# Editing an antibody Fv against a Streptomyces IPT/TIG domain

The target, from an IPT/TIG domain-containing protein of an unclassified Streptomyces: MPASHPAGDARDTPCSHGTRTTHGPTHHYTYLAVPAVSSLNPSSGPALGGTAVTLTGSGLTYADEVRFGSVPVPFTAVSDTQIIAVAPAGVPGTVTVVVRTPAGTASGIPYQYVT

The starting Fv: VH: EVQLQQSGPELVKPGASVKMSCKASGYGAFPLPSHWVKQKPGQGLEWIGYILPILDLTKYNEKFKGKATLTSDKSSSTAYMELSSLTSEDSAVYYCARGNIMKYWGQGTLVTVSA VL: DIVMTQSPATLSVTPGDRVSLSCRASQSVGLLLHWYRQKSHESPRLLIKYAFVLQSGIPSRFSGSGSGSDFTLSINSVEPEDVGVYYCQNMDFDSSTFGSGTKLEIK

Structure prediction before any mutation:
């Protein structure tokens, strides 16, 4: 999917703190869709970690960080709408799962660590 | 940090097959695809394909279909590549690399095909 | 198939020079363009992903720019340790293509 994407048809949103794709010629900008995550499957798992979690959303092609709470995790984007990751160990309770791209950070979505 | 250790060099005869390995250690390799890259002496890099063990998904460069077979052993975090029907054109260093983007690289496996 | 064309093939420079390495894709690849350096007898090392995102541990003298089909890797003050072959790479969900490389040498 990404190799076939039209260049320059996404409105640029600067990455956090000064990363930009908008420095082209005056009247021509590269536009990147802001990422969003709409669901997790599963949305809970053992506090020991190890659960394979599928994140479904949009604008995920350029994902460069996935966190469970404050813990960055390895991940793979398998399409613009899906990321696969493995939940790290955590403490029982709810954390926010976040995806970041150069276009910005998706609003967080809850993941429940259970005993 | 993921670390990759590849199997040792191979000296093989034309027409034979060879199977090499790439063992991952360190945090979080399981959701990461394993890529394989060929480099003939003094030449550039050529992508062979990847295997994504968490989804049992394999993709190949069309040029290498029928030449390379990618497999993995999830329990040992080891990816394998088998090259069949070897000719002198298969003499090269073969790298494994892991990540959504190829961030982690093995040290390479030298294959020499000699009559 | 996407062809990645790098120029120049070889670039000989003096330490302290500012250099730019070009990579052109045969069709638009958006920001799916990554840069690697391979030093003699070593594995490639990822320098920049998504055209401009500098990897942790890579000196700030390296930067990337471009989108679509024309991309540039810049080194604002070359150091002797920067010698090596630089590859650009398009990688999508299904396939990948490396450029032919630019060899950076010190005069």
């Amino acid at each position: 999917m990404p190799a076939s994407h039209p260049a320059g048809d996404a409105r640029d949103t600067p990455c956090s703190h000064g990363t930009r794709t908008t420095h082209g010629p005056t009247h021509h900008y590269t536009y990147l869709a802001v990422p969003a995550v709409s669901s997790l499957n599963p949305s809970s798992g053992p506090a020991l970690g190890g659960t394979a979690v599928t994140l479904t959303g949009s604008g995920l092609t350029y994902a460069d960080e996935v966190r469970f709470g404050s813990v960055p995790v390895p991940f793979t984007a398998v399409s613009d709408t899906q990321i696969i990751a493995v939940a790290p160990a955590g403490v029982p309770g709810t954390v926010t799962v976040v995806v970041r791209t150069p276009a910005g950070t998706a609003s967080g979505i809850p993941y429940q660590y259970v005993t | 940090e993921v670390q990759l250790q590849q199997s040792g060099p191979e000296l093989v005869k034309p027409g034979a097959s060879v199977k090499m390995s790439c063992k991952a250690s360190g945090y979080g390799a399981f959701p990461l695809p394993s890529h394989w890259v060929k480099q003939k002496p003094g030449q550039g890099l050529e992508w062979i394909g990847y295997i994504l063990p968490i989804l049992d998904l394999t993709k190949y460069n069309e040029k290498f279909k029928g030449k390379a077979t990618l497999t993995s052993d999830k329990s040992s975090s080891t990816a394998y590549m088998e090259l069949s029907s070897l000719t002198s054109e298969d003499s090269a260093v073969y790298y494994c690399a892991r990540g959504n983007i190829m961030k982690y690289w093995g040290q390479g496996t030298l294959v020499t095909v000699s009559a | 198939d996407i062809v990645m064309t790098q120029s120049p093939a070889t670039l000989s420079v003096t330490p302290g020079d500012r250099v730019s390495l070009s990579c052109r894709a045969s069709q638009s690849v958006g920001l799916l363009l990554h840069w690697y350096r391979q030093k003699s007898h070593e594995s490639p090392r990822l320098l920049i992903k998504y055209a401009f995102v500098l990897q942790s541990g890579i000196p700030s003298r390296f930067s990337g720019s471009g989108s679509g089909s024309d991309f540039t890797l810049s080194i604002n003050s070359v150091e002797p340790e920067d010698v090596g072959v630089y590859y650009c790479q398009n990688m999508d969900f299904d396939s990948s293509t490396f450029g032919s490389g630019t060899k950076l040498e010190i005069k």

The site combined a strand surface carrying Thr76, Val78, Ile84 and Val86 with loop residues including Thr61, Tyr62 and Pro74. The heavy chain began around Pro74 and Thr76, while the light chain surrounded Tyr62 and reached across to Ser79. Antibody residues carry H: or L: and are numbered sequentially along each chain; unprefixed residues belong to the target. All structures and outcomes here were computed, and none was measured.

## Design 1

Changing H:tyrosine 27 to glutamate, H:leucine 52 to isoleucine, H:isoleucine 54 to phenylalanine and L:phenylalanine 93 to leucine was predicted to be severely damaging. No reliable pose emerged. H:Tyr27 had rested on Pro74, H:Ile54 on Ala52 and Ile84, and L:Phe93 on Thr61 and Ala77 through Ser79. Losing two interface rings may have mattered, but no single edit could be blamed.

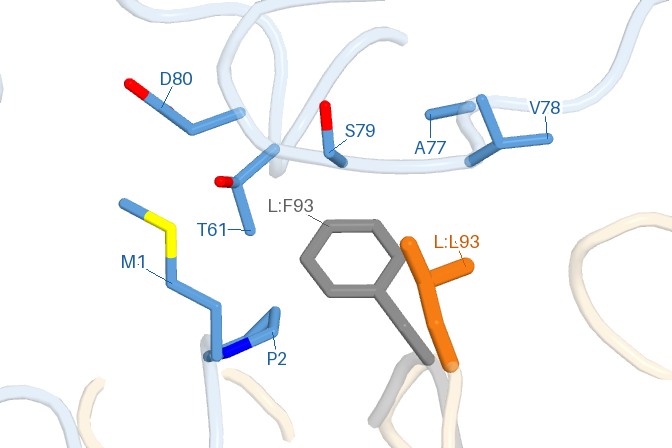
L:phenylalanine 93 to leucine, overlaid on the earlier pose near Thr61 and Ala77 through Asp80, with the old side chain gray, the new orange and the target blue. Here and below, any dashes link polar atoms that lie close in one sampled model; the text follows the consensus of the predictions, so the two can differ.

## Design 2

H:alanine 29 to aspartate, in CDR-H1, was predicted to be advantageous and became the current lead. The alanine had made no consistent contact, and the aspartate only grazed Pro74. The pose shifted, however, bringing H:Pro31 onto Ala85 and H:Leu55 onto Ile84, so the benefit was probably indirect.

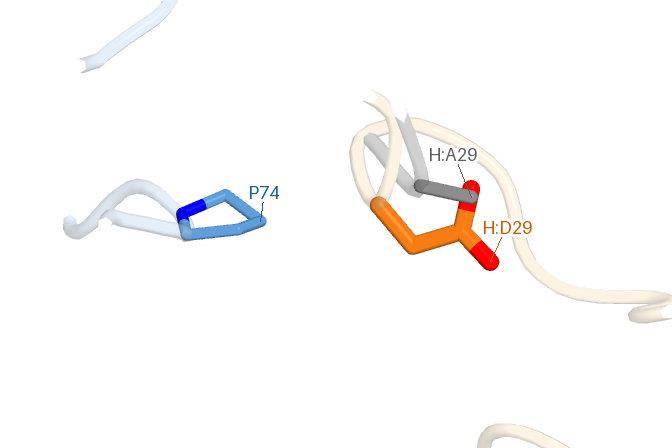
H:alanine 29 to aspartate, beside Pro74.

## Design 3

Together, H:proline 31 to alanine, H:isoleucine 101 to threonine, L:leucine 31 to tryptophan and L:serine 95 to threonine were predicted to be advantageous. All four were carried into the current lead.

H:Ala31 gave up the proline's packing on Phe75, Ala85 and Val86 but kept Pro74 and the backbone hydrogen bond to Thr76. L:Trp31 preserved the leucine's contacts with Leu32 and Tyr62 and extended to Thr30. Neither threonine engaged the target. In the shifted pose, H:Tyr27 gained packing on Val86 and hydrogen bonds to the Gly50 and Ala87 backbones. The smaller alanine may have let CDR-H1 settle differently, though the credit belonged to the set.

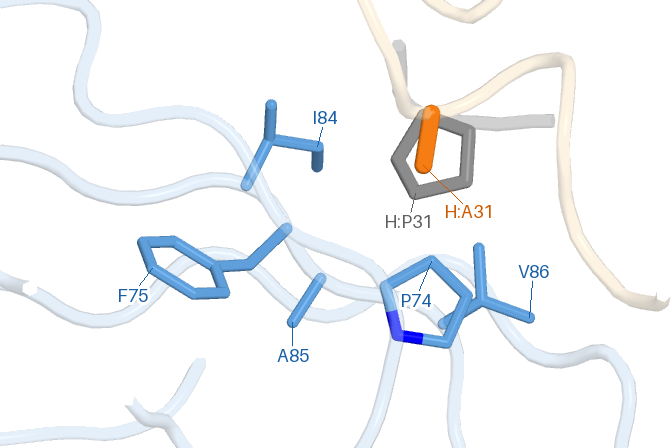
H:proline 31 to alanine, with Pro74, Phe75, Ala85 and Val86.

## Design 4

The prediction for H:leucine 55 to tyrosine, in CDR-H2, was damaging. The ring packed on Ile84 as the leucine had, but the Fv moved, separating H:Ala31 from Pro74 and L:Leu32 from Thr61. The added bulk apparently cost packing elsewhere without finding a new partner.

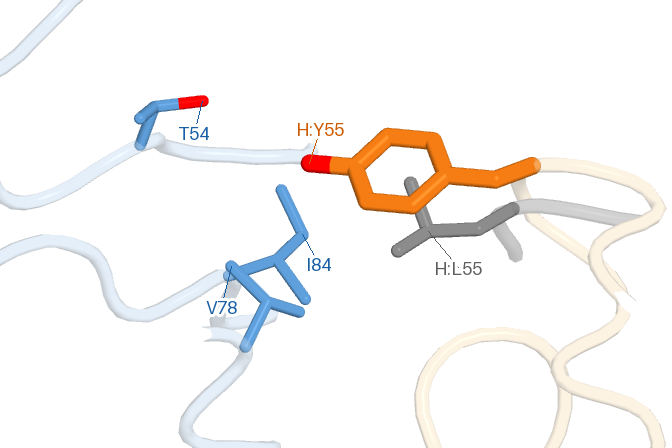
H:leucine 55 to tyrosine, near Thr54, Val78 and Ile84.

## Design 5

L:tyrosine 50 to tryptophan, in CDR-L2, was predicted to be tolerated, leaving the current lead in place. The indole spread from Tyr62 onto Ala63, Asp64 and Pro102, while H:Asn100 stopped packing on Thr76 and L:Leu32 on Thr61. Gains and losses seemed to cancel.

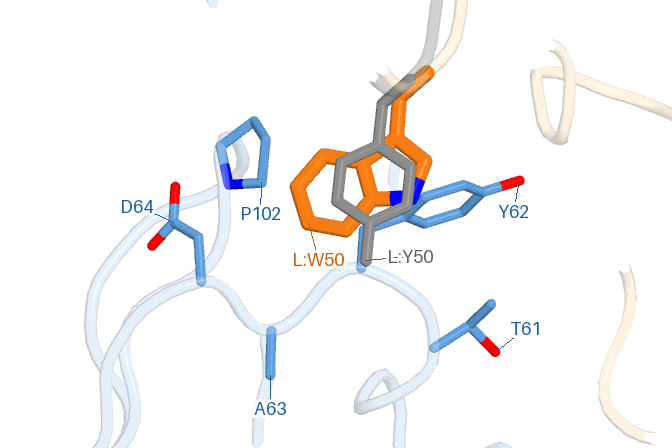
L:tyrosine 50 to tryptophan, with Tyr62, Ala63, Asp64 and Pro102.

## Design 6

L:leucine 32 to tyrosine, in CDR-L1, was predicted to be heavily damaging. Leucine had lain against both Thr61 and Tyr62; tyrosine kept only Thr61, and the pose changed. A long, rigid ring probably could not follow this loop as the branched aliphatic chain had.

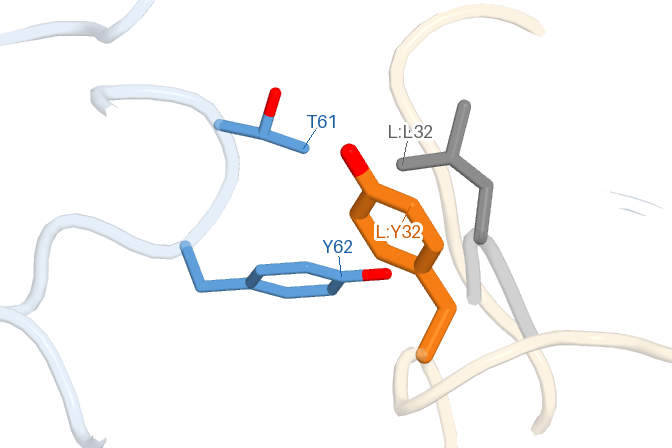
L:leucine 32 to tyrosine, beside Thr61 and Tyr62.

## Design 7

Combining L:glycine 30 to asparagine, L:tyrosine 50 to proline, L:phenylalanine 52 to tyrosine and L:phenylalanine 93 to valine was strongly damaging in the prediction. L:Pro50 lost Tyr62, L:Tyr52 lost Pro102, and the shorter L:Val93 no longer reached Ser79. L:Asn30 found Thr30 and L:Trp31 found Pro102, but the tryptophan's backbone hydrogen bond to Tyr62 broke. The weakened hold around Tyr62 was one plausible cause.

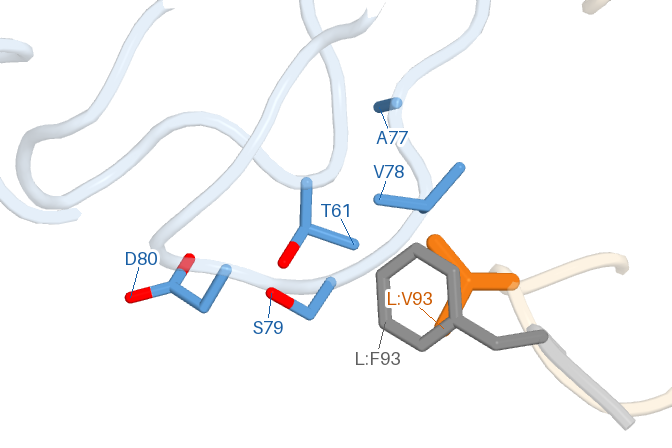
L:phenylalanine 93 to valine, with Thr61 and Ala77 through Asp80.

## Design 8

H:tyrosine 27 to glycine, H:leucine 32 to proline, L:tyrosine 50 to alanine and L:phenylalanine 52 to aspartate were jointly predicted to be very damaging. The complex could not be placed with confidence. The edits removed the side chains covering Pro74, Tyr62 and Pro102, along with H:Tyr27's hydrogen bonds, presumably stripping too much nonpolar surface from both chains.

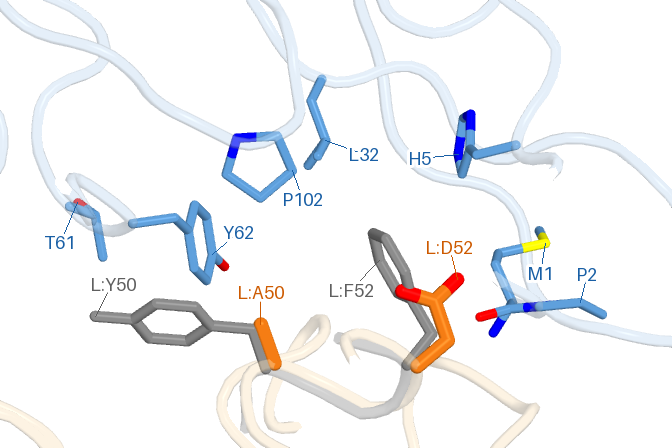
L:phenylalanine 52 to aspartate and L:tyrosine 50 to alanine, overlaid on the earlier pose near Leu32, Tyr62 and Pro102.

## Design 9

On its own, H:alanine 31 to leucine was predicted to be severely damaging. Leucine kept Pro74 and the bond to Thr76, and added Val86. Yet as the Fv shifted, H:Tyr27 lost its hydrogen bond to Gly50, H:Ile54 left Ala52 and H:Asn100 stopped packing on Thr76. The larger side chain seemed to gain its contact by displacing its neighbours.

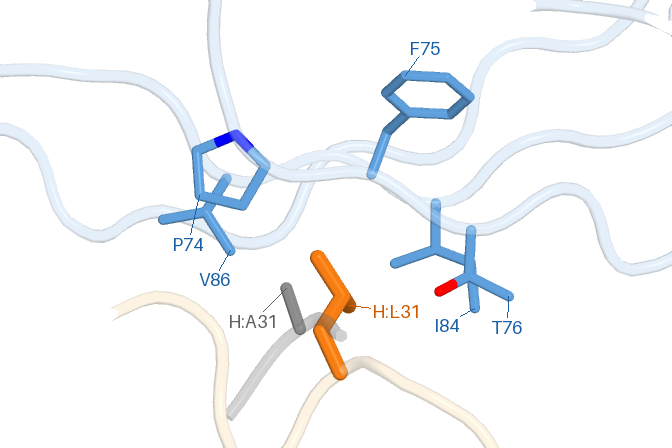
H:alanine 31 to leucine, with Pro74, Thr76 and Val86.

## Design 10

For H:leucine 52 to tryptophan, the predicted effect was drastically damaging. The leucine had packed on Thr76 from CDR-H2, whereas the variant had no dependable pose. There was probably too little room for an indole against this strand.

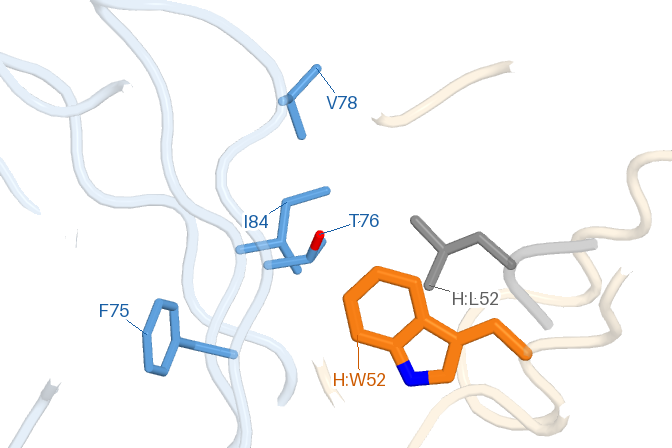
H:leucine 52 to tryptophan, near Phe75, Thr76, Val78 and Ile84.

## Design 11

H:proline 33 to isoleucine, H:isoleucine 54 to phenylalanine, H:leucine 55 to phenylalanine and L:phenylalanine 52 to isoleucine were predicted to be highly damaging as a group. H:Ile33 added a backbone hydrogen bond to Thr76, and H:Phe54 retained Ala52 and Ile84. However, H:Phe55 moved from Ile84 to Val78, L:Ile52 exchanged Pro102 for Pro14, and L:Trp31 lost its bond to Tyr62. The new contacts apparently did not compensate for the altered seating.

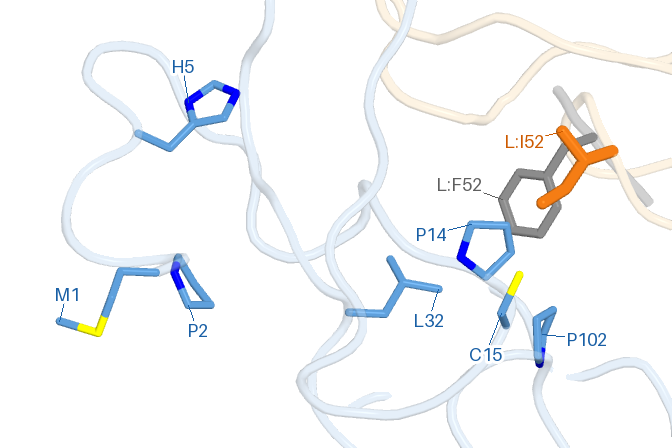
L:phenylalanine 52 to isoleucine, with Pro14, Leu32 and Pro102.

## Design 12

H:leucine 52 to phenylalanine was predicted to be severely damaging. The ring still packed on Thr76, but the pose changed and L:Phe93 came away from Thr61, Ala77 and Ser79. Taken with the tryptophan result, this suggested that aromatic bulk here disturbed the seating of the whole Fv.

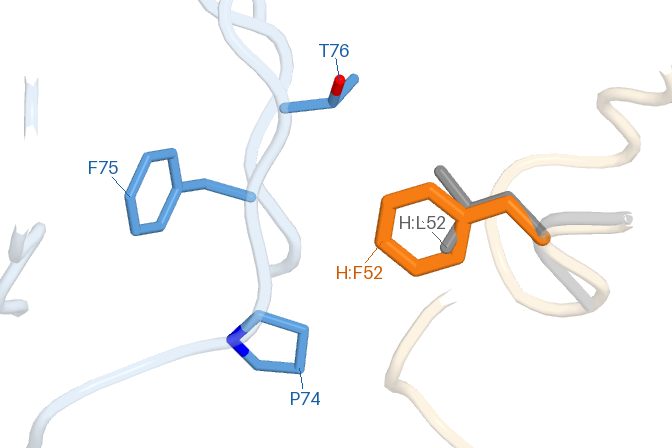
H:leucine 52 to phenylalanine near Pro74, Phe75 and Thr76, with the old binder overlaid on the new pose.

## Design 13

The combination of H:glycine 28 to phenylalanine, H:proline 53 to alanine, H:leucine 57 to glutamate and L:tryptophan 31 to leucine was predicted to be damaging. Where glycine had only brushed the target, H:Phe28 packed on Gly49, Gly50, Val86 and Pro88. Its neighbour H:Tyr27 lost Val86 and both hydrogen bonds, a likely source of the penalty. L:Leu31 kept the tryptophan's partners, and neither CDR-H2 position made steady contact.

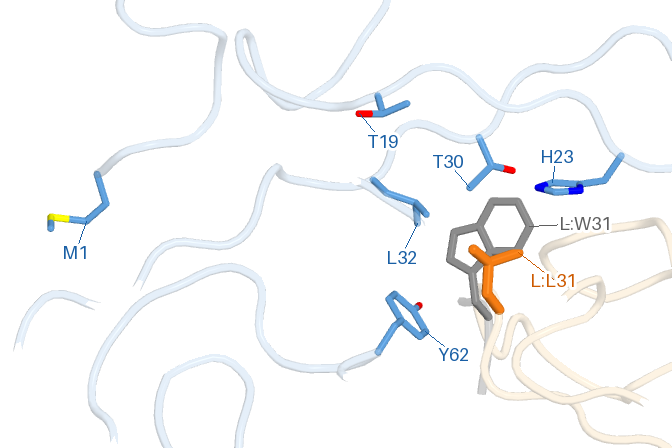
L:tryptophan 31 to leucine, with Thr30, Leu32 and Tyr62.

## Design 14

H:alanine 31 to threonine came out as strongly damaging in the prediction. The backbone bond to Thr76 survived, but the side chain traded Pro74 for Val86, and H:Tyr27 lost Gly50, Val86 and Ala87. Even a small branched residue appeared to be too much here.

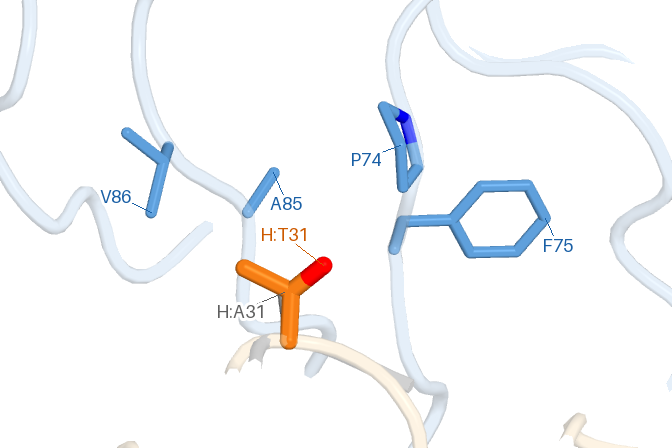
H:alanine 31 to threonine, with Pro74, Phe75, Ala85 and Val86.

## Design 15

H:phenylalanine 30 to tyrosine was predicted to be tolerated, and the current lead was kept. Both rings packed on Val86 despite a change in pose. The hydroxyl gained no hydrogen bond to the target and seemed to make little difference.

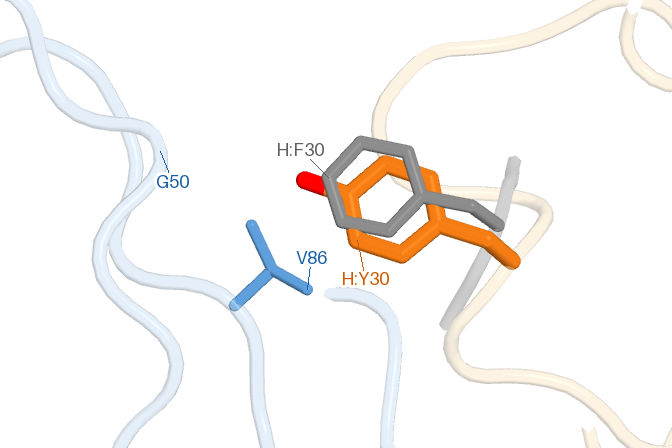
H:phenylalanine 30 to tyrosine, near Gly50 and Val86.

## Design 16

Making L:leucine 32 to methionine, L:tyrosine 50 to lysine, L:phenylalanine 52 to tyrosine and L:phenylalanine 93 to tryptophan together was predicted to be very damaging. L:Trp93 retained all the phenylalanine's partners, but L:Met32 lost Thr61 and L:Tyr52 left Pro102 for His28 and Tyr29. L:Lys50 kept Tyr62 and also engaged Tyr29. This drift toward the target's N-terminal segment accompanied the decline, though the individual edits could not be separated.

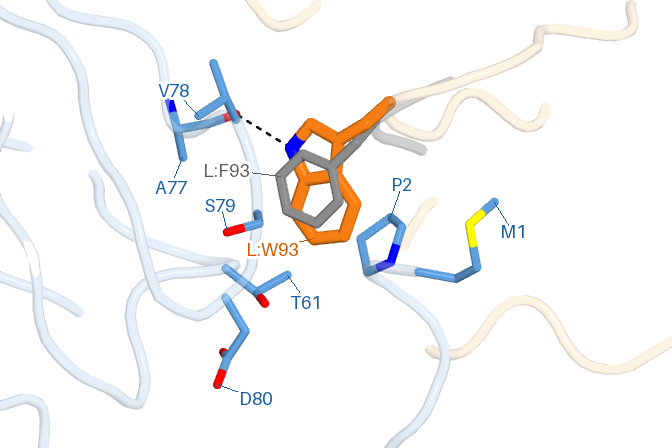
L:phenylalanine 93 to tryptophan, with Thr61 and Ala77 through Asp80.

## Design 17

H:alanine 31 to tyrosine was predicted to be severely damaging. Like threonine, it kept the bond to Thr76, swapped Pro74 for Val86 and cost H:Tyr27 its contacts with Gly50, Val86 and Ala87. Aliphatic, polar and aromatic replacements had now all fared poorly, pointing to size as the constraint.

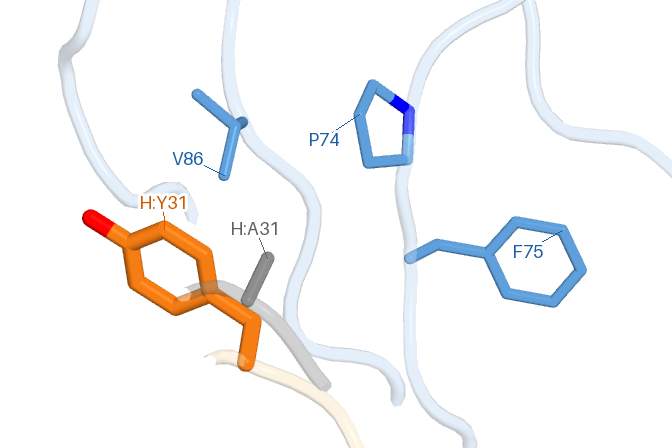
H:alanine 31 to tyrosine, with Pro74, Phe75 and Val86.

## Design 18

Alone, H:glycine 28 to phenylalanine was predicted to be damaging. This time the ring found no lasting contact, and H:Tyr27 again lost Val86 and both hydrogen bonds. The edit was thus enough to reproduce those losses from design 13, perhaps because the loop needed glycine's flexibility or small size to position the tyrosine.

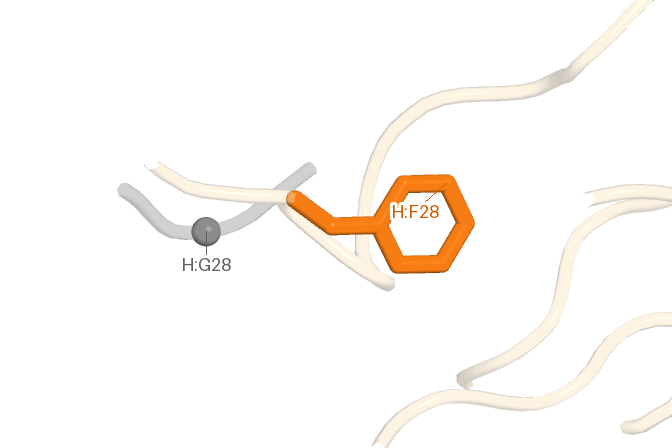
H:glycine 28 to phenylalanine, with the old binder overlaid on the new pose and no target residue near enough to draw.

## The best design and what the target favors

Design 3 was the best overall, predicted to be far better than the start and with a confidently modelled interface. It carried H:Asp29, H:Ala31, H:Thr101, L:Trp31 and L:Thr95.

Its sequence: VH: EVQLQQSGPELVKPGASVKMSCKASGYGDFALPSHWVKQKPGQGLEWIGYILPILDLTKYNEKFKGKATLTSDKSSSTAYMELSSLTSEDSAVYYCARGNTMKYWGQGTLVTVSA VL: DIVMTQSPATLSVTPGDRVSLSCRASQSVGWLLHWYRQKSHESPRLLIKYAFVLQSGIPSRFSGSGSGSDFTLSINSVEPEDVGVYYCQNMDFDTSTFGSGTKLEIK

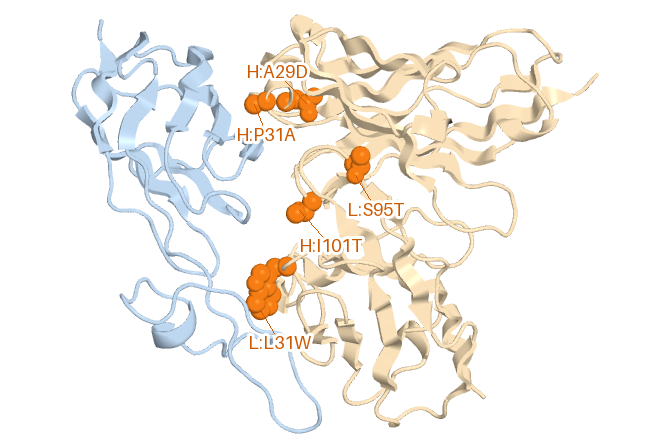
The final complex, with the target pale blue, the binder pale orange and side chains that differ from the start as orange spheres.

On the heavy chain, the predictions favored H:Tyr27, with its ring on Pro74, Val86 and Pro88 and hydrogen bonds to the Gly50 and Ala87 backbones. That arrangement went with glycine at H:28 and alanine at H:31, whose backbone bonded to Thr76. Either phenylalanine or tyrosine suited H:30 against Val86, and aspartate was preferred to alanine at H:29. Across Thr76, Ala52 and Ile84, the favored side chains were the aliphatic H:Leu52, H:Ile54 and H:Leu55, although H:54 was never edited alone.

On the light chain, they favored enclosing Tyr62 with a hydrophobic residue at L:31 that kept its backbone hydrogen bond, leucine at L:32, and tyrosine or tryptophan at L:50. L:Phe52 covered Pro102 and L:Phe93 bridged Thr61 to the Ala77 through Ser79 strand, but both were changed only in groups, so their individual importance remained uncertain.

The predictions argued against enlarging H:31, putting rings at H:28, H:52, H:55 or L:32, and removing several interface aromatics at once. Extra local packing repeatedly failed to help when it displaced contacts elsewhere.